# Side-chain replacements in a nanobody directed at a YlxR domain

A surface that mixes small nonpolar side chains with charged ones poses a double problem: a binder has to cover the first kind while leaving the second with water or a suitable partner. The site examined here, on a YlxR domain-containing protein from Actinomycetes, sets proline, alanine and cysteine among an aspartate, a histidine and arginines. All structures and binding effects below are computed estimates, with no experimental test behind them.

Target sequence: MAGPTRTCVGCRSRVPASDLLRFVAVGSEGDLRLQPDPSRRLPGRGAHLHPDPACFAQAERRRAFGRALRLTGVADTGLLAEHIRAVSVPRGTTDDGAVSAPSMSSKVGRPR

Starting nanobody: EVQLVESGGGLVQAGGSLRLSCVASGITVSNRFLAWYRQPPGNERDWVATILAGMIVYADSVKGRFTVSRDNAKNTLYLQMNSLEPEDTATYYCWDRKNKIWGQGTLVTVSS

The predicted pose of the binder on its target:
Amino acid sequence: MAGPTRTCVGCRSRVPASDLLRFVAVGSEGDLRLQPDPSRRLPGRGAHLHPDPACFAQAERRRAFGRALRLTGVADTGLLAEHIRAVSVPRGTTDDGAVSAPSMSSKVGRPR
Amino acid sequence: EVQLVESGGGLVQAGGSLRLSCVASGITVSNRFLAWYRQPPGNERDWVATILAGMIVYADSVKGRFTVSRDNAKNTLYLQMNSLEPEDTATYYCWDRKNKIWGQGTLVTVSS
């Protein structure tokens, strides 16, 4: 079976859970933070998000994190944001180092 | 096989405008997670904007100046860039998240 589906709290799309980053709230009242859980091992209520800056920005704008995790206060999103940036920053090619892009330069002024 | 081809880059004076195109083949642009990234000279590739089902999300640095749209009949994603600043100088890339495919990039140079 293709594993379970989950909803991204940012874009609200239902996709396979393997496409999403799980995160949980950790800490105590007044000092909550969102902890990335890429191994899905952390206990507690989790929520899911595409590891993509667009979905993170949308979730922040919509205040989706607190709602999804049923928080009574504001949680620090810094660790989650840093994790998403780290895994979503492309290196121009894959991490395997294979570069097969044809010409990438000198396309300025393409007619038509 | 999936290909993304950017065009429309060039030299423009500060305050000017450019429209970038990303023509897709092997996928359709409708209902697709597609993004624009840019890589300033000597720097990491940075997220610019993403179009996803029902919404478009922008990085704060370009919000209000850049507009993403798509033309399903031409299978093309656009980035309209207005009020350009020298800090917008970069190679701009189109990105398909599902297949993890980059375009070749198109260079935008903004002179003062």

Residues are numbered sequentially along each chain, not by an antibody scheme. Every replacement is in the nanobody, and each variant is compared with the parent, the best design up to that point.

At the start, the nanobody's framework residue Trp47 and CDR2 residues Thr50 and Val57 surround Ala54 on a target helix. Its CDR3 residue Arg97 forms a salt bridge with target Asp52, and its framework residues Glu44 and Asp46 pair with target Arg85.

## Valine 29 to isoleucine

Replacing valine 29 with isoleucine in CDR1 leaves predicted affinity about the same. Neither side chain holds a contact with the target, although the pose shifts and nanobody Val57 reaches target Gln58. The parent is retained.

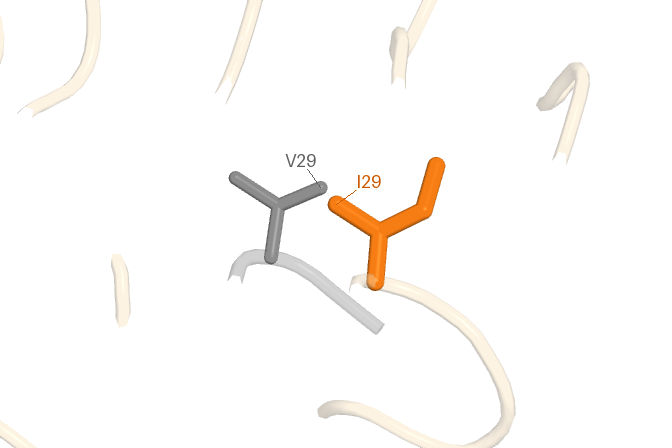
Valine 29 to isoleucine, with no target residue near enough to draw; close-ups show old side chains in gray, new ones in orange and target residues in blue. Each close-up shows one of several predicted models, with close polar atoms joined by dashes; the text goes by what most predictions agree on, which may be fewer bonds.

## Threonine 50 to isoleucine

Changing threonine 50 to isoleucine is expected to reduce affinity sharply. Threonine rests against target Ala54, whereas the variant cannot be placed reliably on the target. Isoleucine keeps the branched shape but adds bulk and lacks the hydroxyl, and either difference could matter. The parent stands.

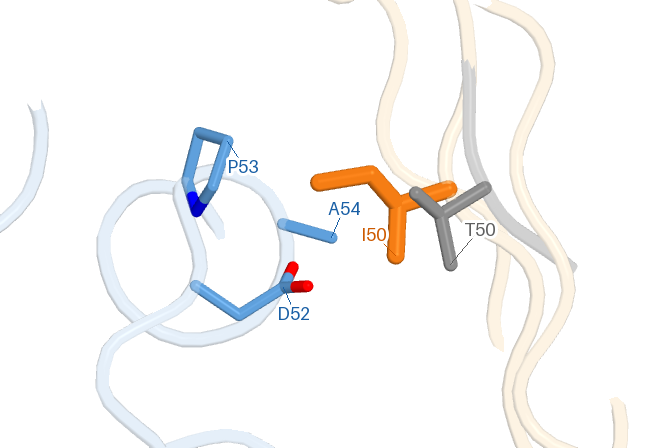
Threonine 50 to isoleucine, overlaid on the parent's pose beside target Asp52, Pro53 and Ala54.

## Threonine 50 to arginine and valine 57 to tyrosine

A large loss of affinity is expected when threonine 50 to arginine is combined with valine 57 to tyrosine. Both original residues touch target Ala54, and the variant has no dependable binding mode. Two much larger side chains may crowd the helix, but their effects cannot be separated. Neither is kept.

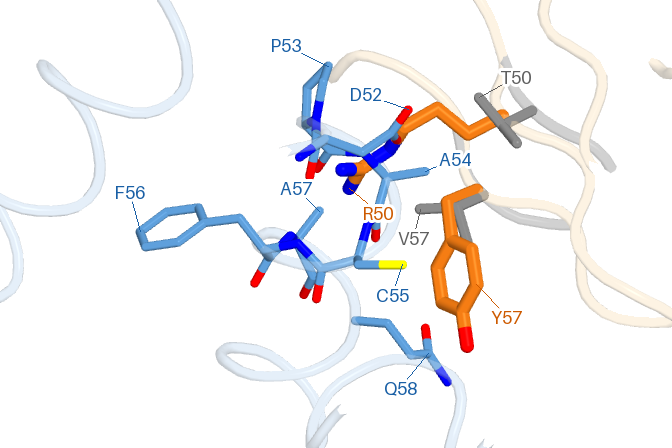
Threonine 50 to arginine and valine 57 to tyrosine, overlaid on the parent's pose along target Asp52 to Gln58.

## Threonine 50 to histidine and valine 57 to tyrosine

Pairing threonine 50 to histidine with valine 57 to tyrosine is also expected to reduce affinity greatly. Rings replace the compact side chains at target Ala54, and again no credible complex emerges. Crowding is plausible, though the shared tyrosine could account for both double variants. The parent is unchanged.

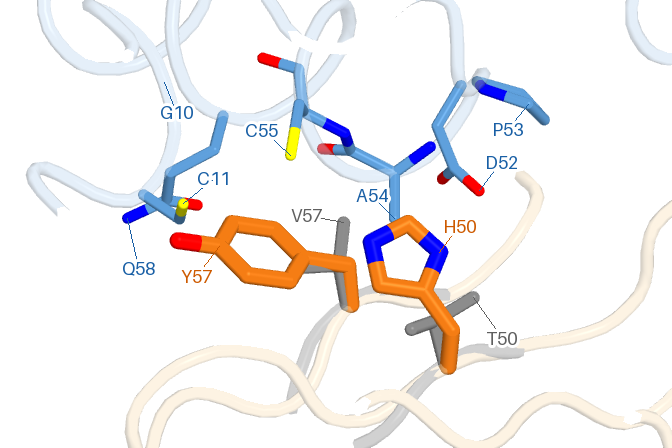
Threonine 50 to histidine and valine 57 to tyrosine, overlaid on the parent's pose near target Cys11, Asp52, Ala54 and Gln58.

## Leucine 52 to tryptophan and arginine 97 to asparagine

With leucine 52 to tryptophan and arginine 97 to asparagine, expected affinity falls steeply. In the parent, the leucine meets target Cys11, while the arginine lies against target His50 and pairs with Asp52. The variant's placement is uncertain. Short, neutral asparagine cannot make that salt bridge, but the bulky tryptophan may share the blame. Both are discarded.

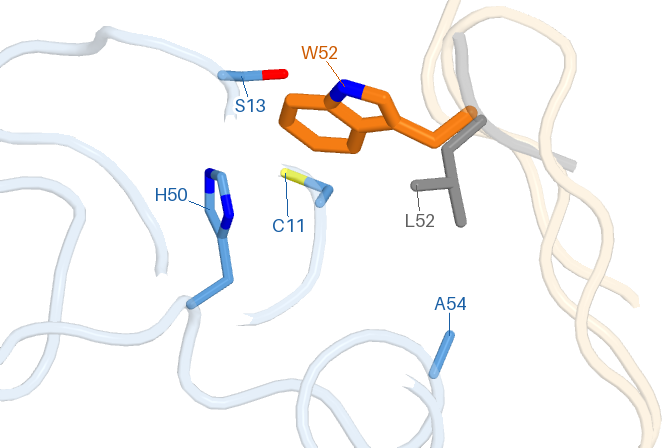
Leucine 52 to tryptophan, overlaid on the parent's pose near target Cys11, Ser13, His50 and Ala54.

## Methionine 55 to serine

Replacing methionine 55 with serine in CDR2 is expected to have little effect on affinity. Methionine's contacts with target Cys11 and Gln58 give way to a hydrogen bond with Gln58, and the shifted pose loses the salt bridge from nanobody Asp46 to target Arg85. This position appears to accept either nonpolar packing or a polar bond. Methionine stays.

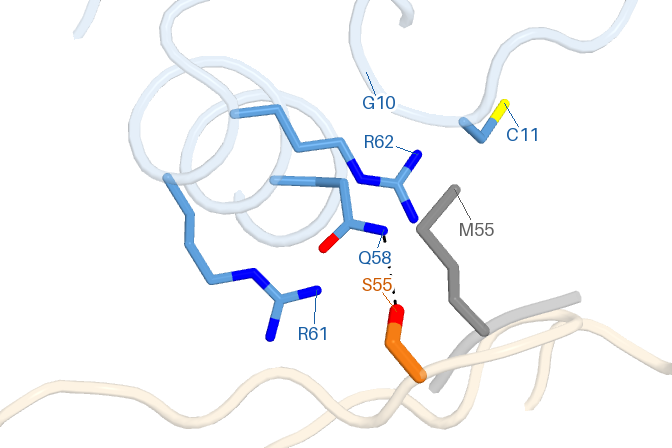
Methionine 55 to serine near target Cys11, Gln58, Arg61 and Arg62.

## Phenylalanine 33 to asparagine

Changing phenylalanine 33 to asparagine in CDR1 is expected to enhance affinity. The ring touches target Cys55, whereas asparagine has no persistent partner. As the pose adjusts, nanobody Leu52 gains target Ala54 and Cys55, and nanobody Asp46 parts from target Arg85. The benefit may come from this reseating, since the new side chain adds no contact itself. The variant becomes the parent.

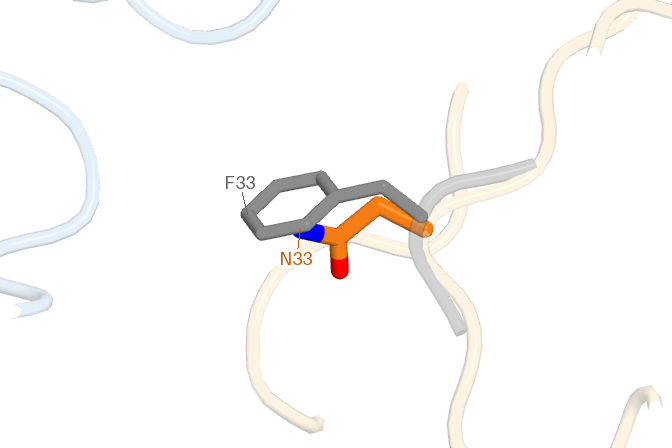
Phenylalanine 33 to asparagine, with the earlier nanobody overlaid on the new pose and no target residue near enough to draw.

## Valine 57 to aspartate

Valine 57 to aspartate is expected to reduce affinity severely. In this parent, valine lies against target Ala54 and Gln58, and the variant yields no trustworthy pose. A carboxylate beside the alanine's methyl group would probably give up water with little in return. Valine is retained.

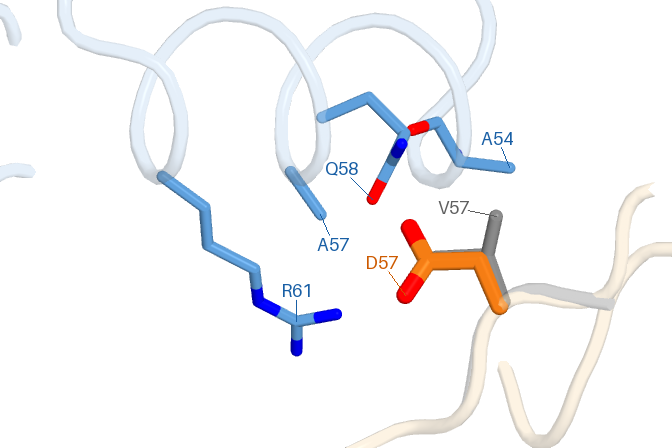
Valine 57 to aspartate, overlaid on the parent's pose near target Ala54, Ala57, Gln58 and Arg61.

## Leucine 52 to threonine and glycine 54 to tyrosine

Together, leucine 52 to threonine and glycine 54 to tyrosine lower the expected affinity. Leucine covers target Cys11, Ala54 and Cys55, but in the shifted pose the shorter threonine holds none of them. Tyrosine, like the glycine before it, finds no lasting partner. Lost packing is a likely cause, though removing glycine could also strain CDR2. Neither is carried forward.

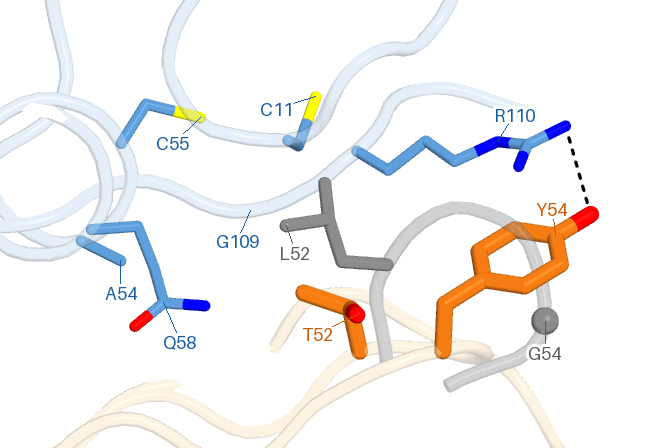
Leucine 52 to threonine and glycine 54 to tyrosine near target Cys11, Ala54, Cys55, Gln58 and Arg110.

## Alanine 53 to serine

Expected affinity is essentially unchanged by alanine 53 to serine. Alanine makes no stable contact, and serine only grazes target Ser13, which suggests a peripheral position. The pose moves and restores the salt bridge between nanobody Asp46 and target Arg85, without evident benefit. The parent remains.

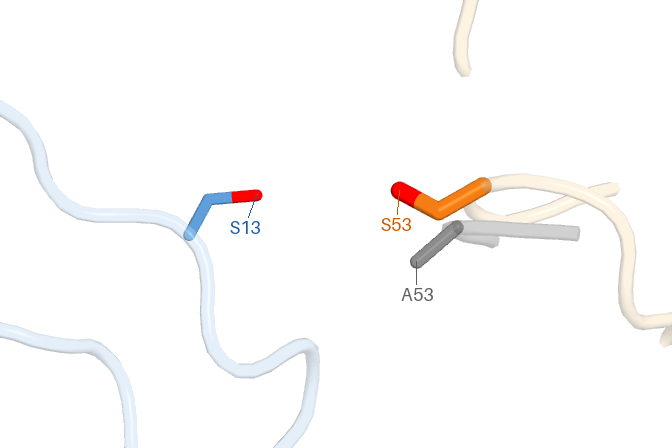
Alanine 53 to serine beside target Ser13, with the parent overlaid on the new pose.

## Valine 57 to isoleucine

Replacing valine 57 with isoleucine is expected to leave affinity much as it is. Despite a shift in pose, isoleucine meets the same target residues, Ala54 and Gln58. Set beside the aspartate result, this suggests that branched nonpolar character matters more here than one extra carbon. Valine stays.

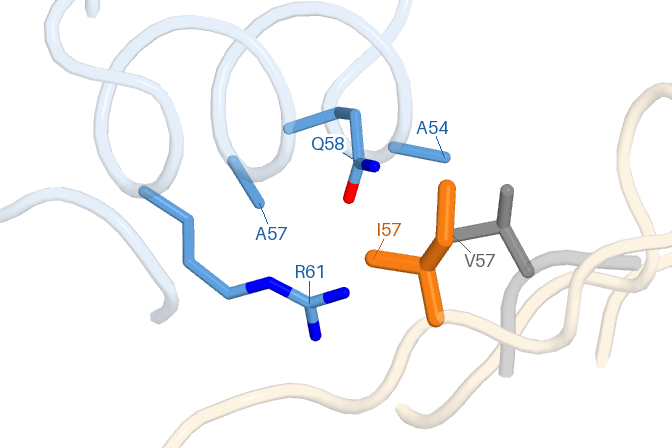
Valine 57 to isoleucine near target Ala54, Ala57, Gln58 and Arg61.

## Threonine 50 to tyrosine

For threonine 50 to tyrosine, a large reduction in affinity is expected. Threonine's contact with target Ala54 gives way to a complex that cannot be modeled with confidence. Tyrosine offers a hydroxyl, but at the far end of a ring that probably does not fit. The parent is kept.

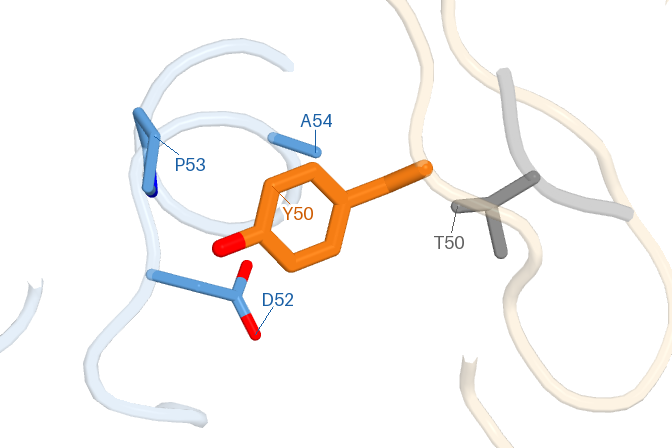
Threonine 50 to tyrosine beside target Asp52, Pro53 and Ala54.

## Valine 29 to isoleucine and asparagine 33 to tryptophan

Combining valine 29 to isoleucine with asparagine 33 to tryptophan is expected to enhance affinity. Position 29 stays out of contact, while tryptophan reaches target His50, Asp52 and Cys55, which asparagine does not. In the new pose, nanobody Asp46 regains target Arg85 and nanobody Met55 meets target Cys11. Meanwhile, nanobody Leu52 leaves target Ala54 and Cys55, and nanobody Arg97 leaves target His50.

The earlier neutral result for isoleucine points toward tryptophan as the cause, but that test used a different parent, so the credit is uncertain. Both replacements are carried forward.

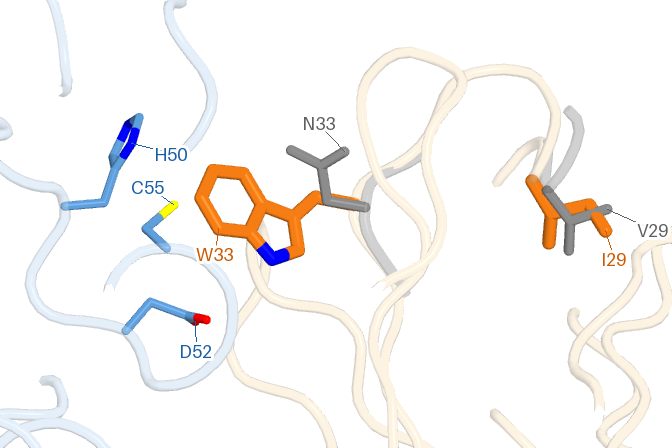
Asparagine 33 to tryptophan and valine 29 to isoleucine, with target His50, Asp52 and Cys55 drawn and the earlier parent overlaid on the new pose.

## Tryptophan 33 to valine

A further gain in affinity is expected from tryptophan 33 to valine. The ring's contacts with target His50, Asp52 and Cys55 disappear, and valine makes no steady ones. The pose changes so that nanobody Arg97 returns to target His50 and framework Arg45 settles against target Val89 and Pro90, while nanobody Met55 leaves target Cys11.

Position 33 may act through how the nanobody sits. Size alone cannot explain the series, since the tryptophan-bearing variant ranks above the asparagine one. The valine variant becomes the parent.

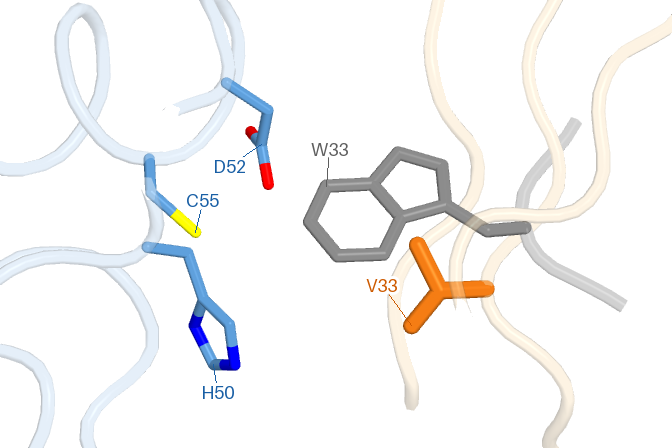
Tryptophan 33 to valine near target His50, Asp52 and Cys55.

## Arginine 97 to alanine

Trimming arginine 97 to alanine is expected to reduce affinity drastically. A methyl group can reproduce neither the salt bridge with target Asp52 nor the reach to His50, and no reliable pose is found. This single replacement suggests that the arginine anchors the interface, and the parent keeps it.

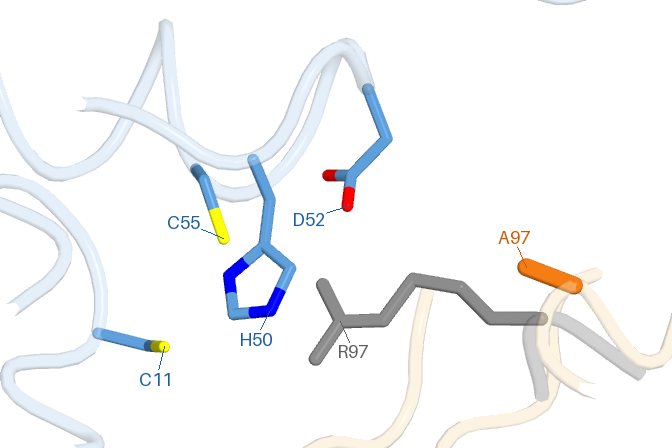
Arginine 97 to alanine, overlaid on the parent's pose near target Cys11, His50, Asp52 and Cys55.

## Arginine 97 to isoleucine

Arginine 97 to isoleucine reduces expected affinity, though less severely than alanine. Isoleucine touches target Pro51 and Asp52 but offers no charge. In the altered pose, nanobody Thr50 hydrogen-bonds to target Asp52, and nanobody Val33 meets target His50. Nanobody Tyr37 moves from target Val89 to Ser88, while nanobody Glu44 and Arg45 lose target Arg85 and Val89, respectively. The new contacts apparently fall short of replacing the lost ion pairs, and arginine stays.

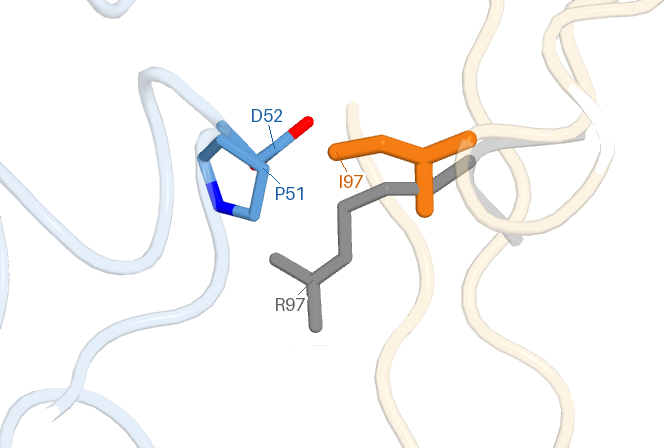
Arginine 97 to isoleucine beside target Pro51 and Asp52, with the parent overlaid on the new pose.

## Threonine 50 to aspartate

Changing threonine 50 to aspartate is expected to weaken binding greatly. Threonine sits against target Ala54, while the variant has no well-defined placement. Aspartate is close to threonine in size, so crowding cannot readily explain every loss here. Its negative charge probably suits neither the target's alanine nor the nearby Asp52. The parent stands.

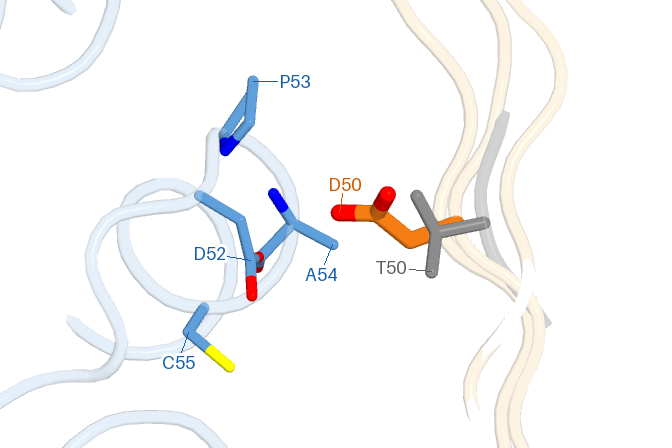
Threonine 50 to aspartate, overlaid on the parent's pose along target Asp52 to Cys55.

## Arginine 97 to histidine

A steep drop in affinity is expected for arginine 97 to histidine. The shorter, mostly neutral histidine touches and hydrogen-bonds to target Asp52, but lacks the salt bridge and the His50 contact. The pose shifts, bringing nanobody Val33 to target His50 and nanobody Thr50 into a hydrogen bond with target Asp52. Nanobody Glu44 loses target Arg85, and nanobody Tyr37 and Arg45 lose target Val89.

Hydrogen bonds seem a poor substitute for the ion pair, although the contacts do not explain why histidine fares worse than isoleucine. Arginine is retained.

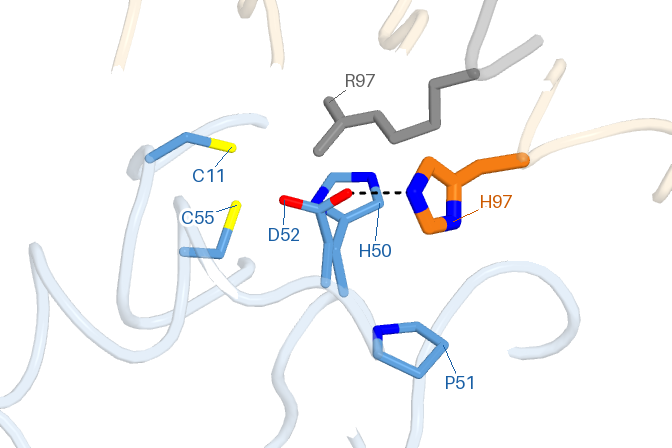
Arginine 97 to histidine near target Cys11, His50, Pro51, Asp52 and Cys55.

## Leucine 52 to tryptophan

On its own, leucine 52 to tryptophan is expected to reduce affinity. Leucine only brushes target Cys11 in this parent, whereas tryptophan lies against Cys11, Ala54 and Cys55 in a shifted pose. The wider coverage does not explain the loss, though the ring may seat the nanobody less favorably. Leucine stays.

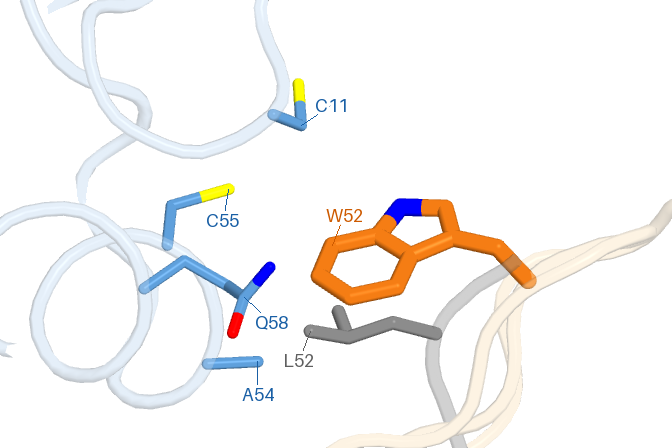
Leucine 52 to tryptophan near target Cys11, Ala54, Cys55 and Gln58.

## The resulting design

The best design overall differs from the start by valine 29 to isoleucine and phenylalanine 33 to valine. Its predicted affinity is far higher than that of the starting nanobody, and its interface is modeled with moderate confidence. Neither new side chain steadily contacts the target, so the gain appears to be indirect.

Final nanobody: EVQLVESGGGLVQAGGSLRLSCVASGITISNRVLAWYRQPPGNERDWVATILAGMIVYADSVKGRFTVSRDNAKNTLYLQMNSLEPEDTATYYCWDRKNKIWGQGTLVTVSS

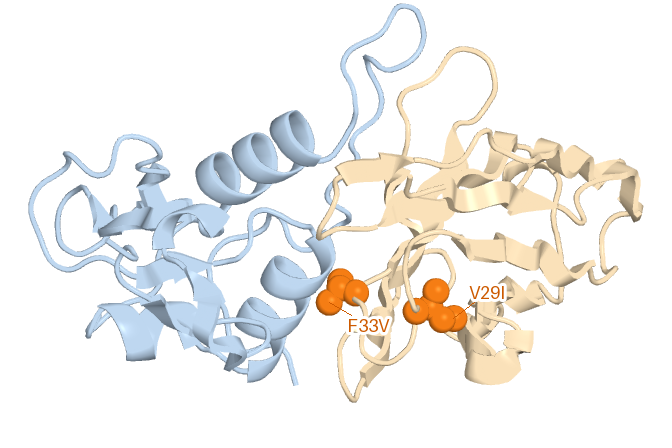
The final complex, with the target in pale blue, the nanobody in pale orange and side chains that differ from the start as orange spheres.

## What this target wants from a binder

The predictions favor a long, positively charged side chain at nanobody position 97, where arginine pairs with target Asp52 and lies against His50. Around target Ala54, they favor compact, uncharged residues: threonine at nanobody position 50 and valine or isoleucine at 57. Leucine is preferred at nanobody position 52, while position 55 accepts methionine or serine opposite target Gln58. Valine does best at nanobody position 33, even without a contact of its own.

The framework supplies the rest of the modeled interface, although none of these positions is tested by replacement. Nanobody Trp47 covers target Pro53 and Ala54, and nanobody Glu44 pairs with target Arg85. Nanobody Tyr37, Arg45 and Trp102 share the nonpolar patch formed by target Val89 and Pro90.

The predictions argue against extra bulk at nanobody positions 50 and 52, against acidic side chains facing target Ala54, and against giving up the positive charge opposite target Asp52. They also caution against judging a side chain by how much of the target it touches, since a larger footprint can accompany lower expected affinity.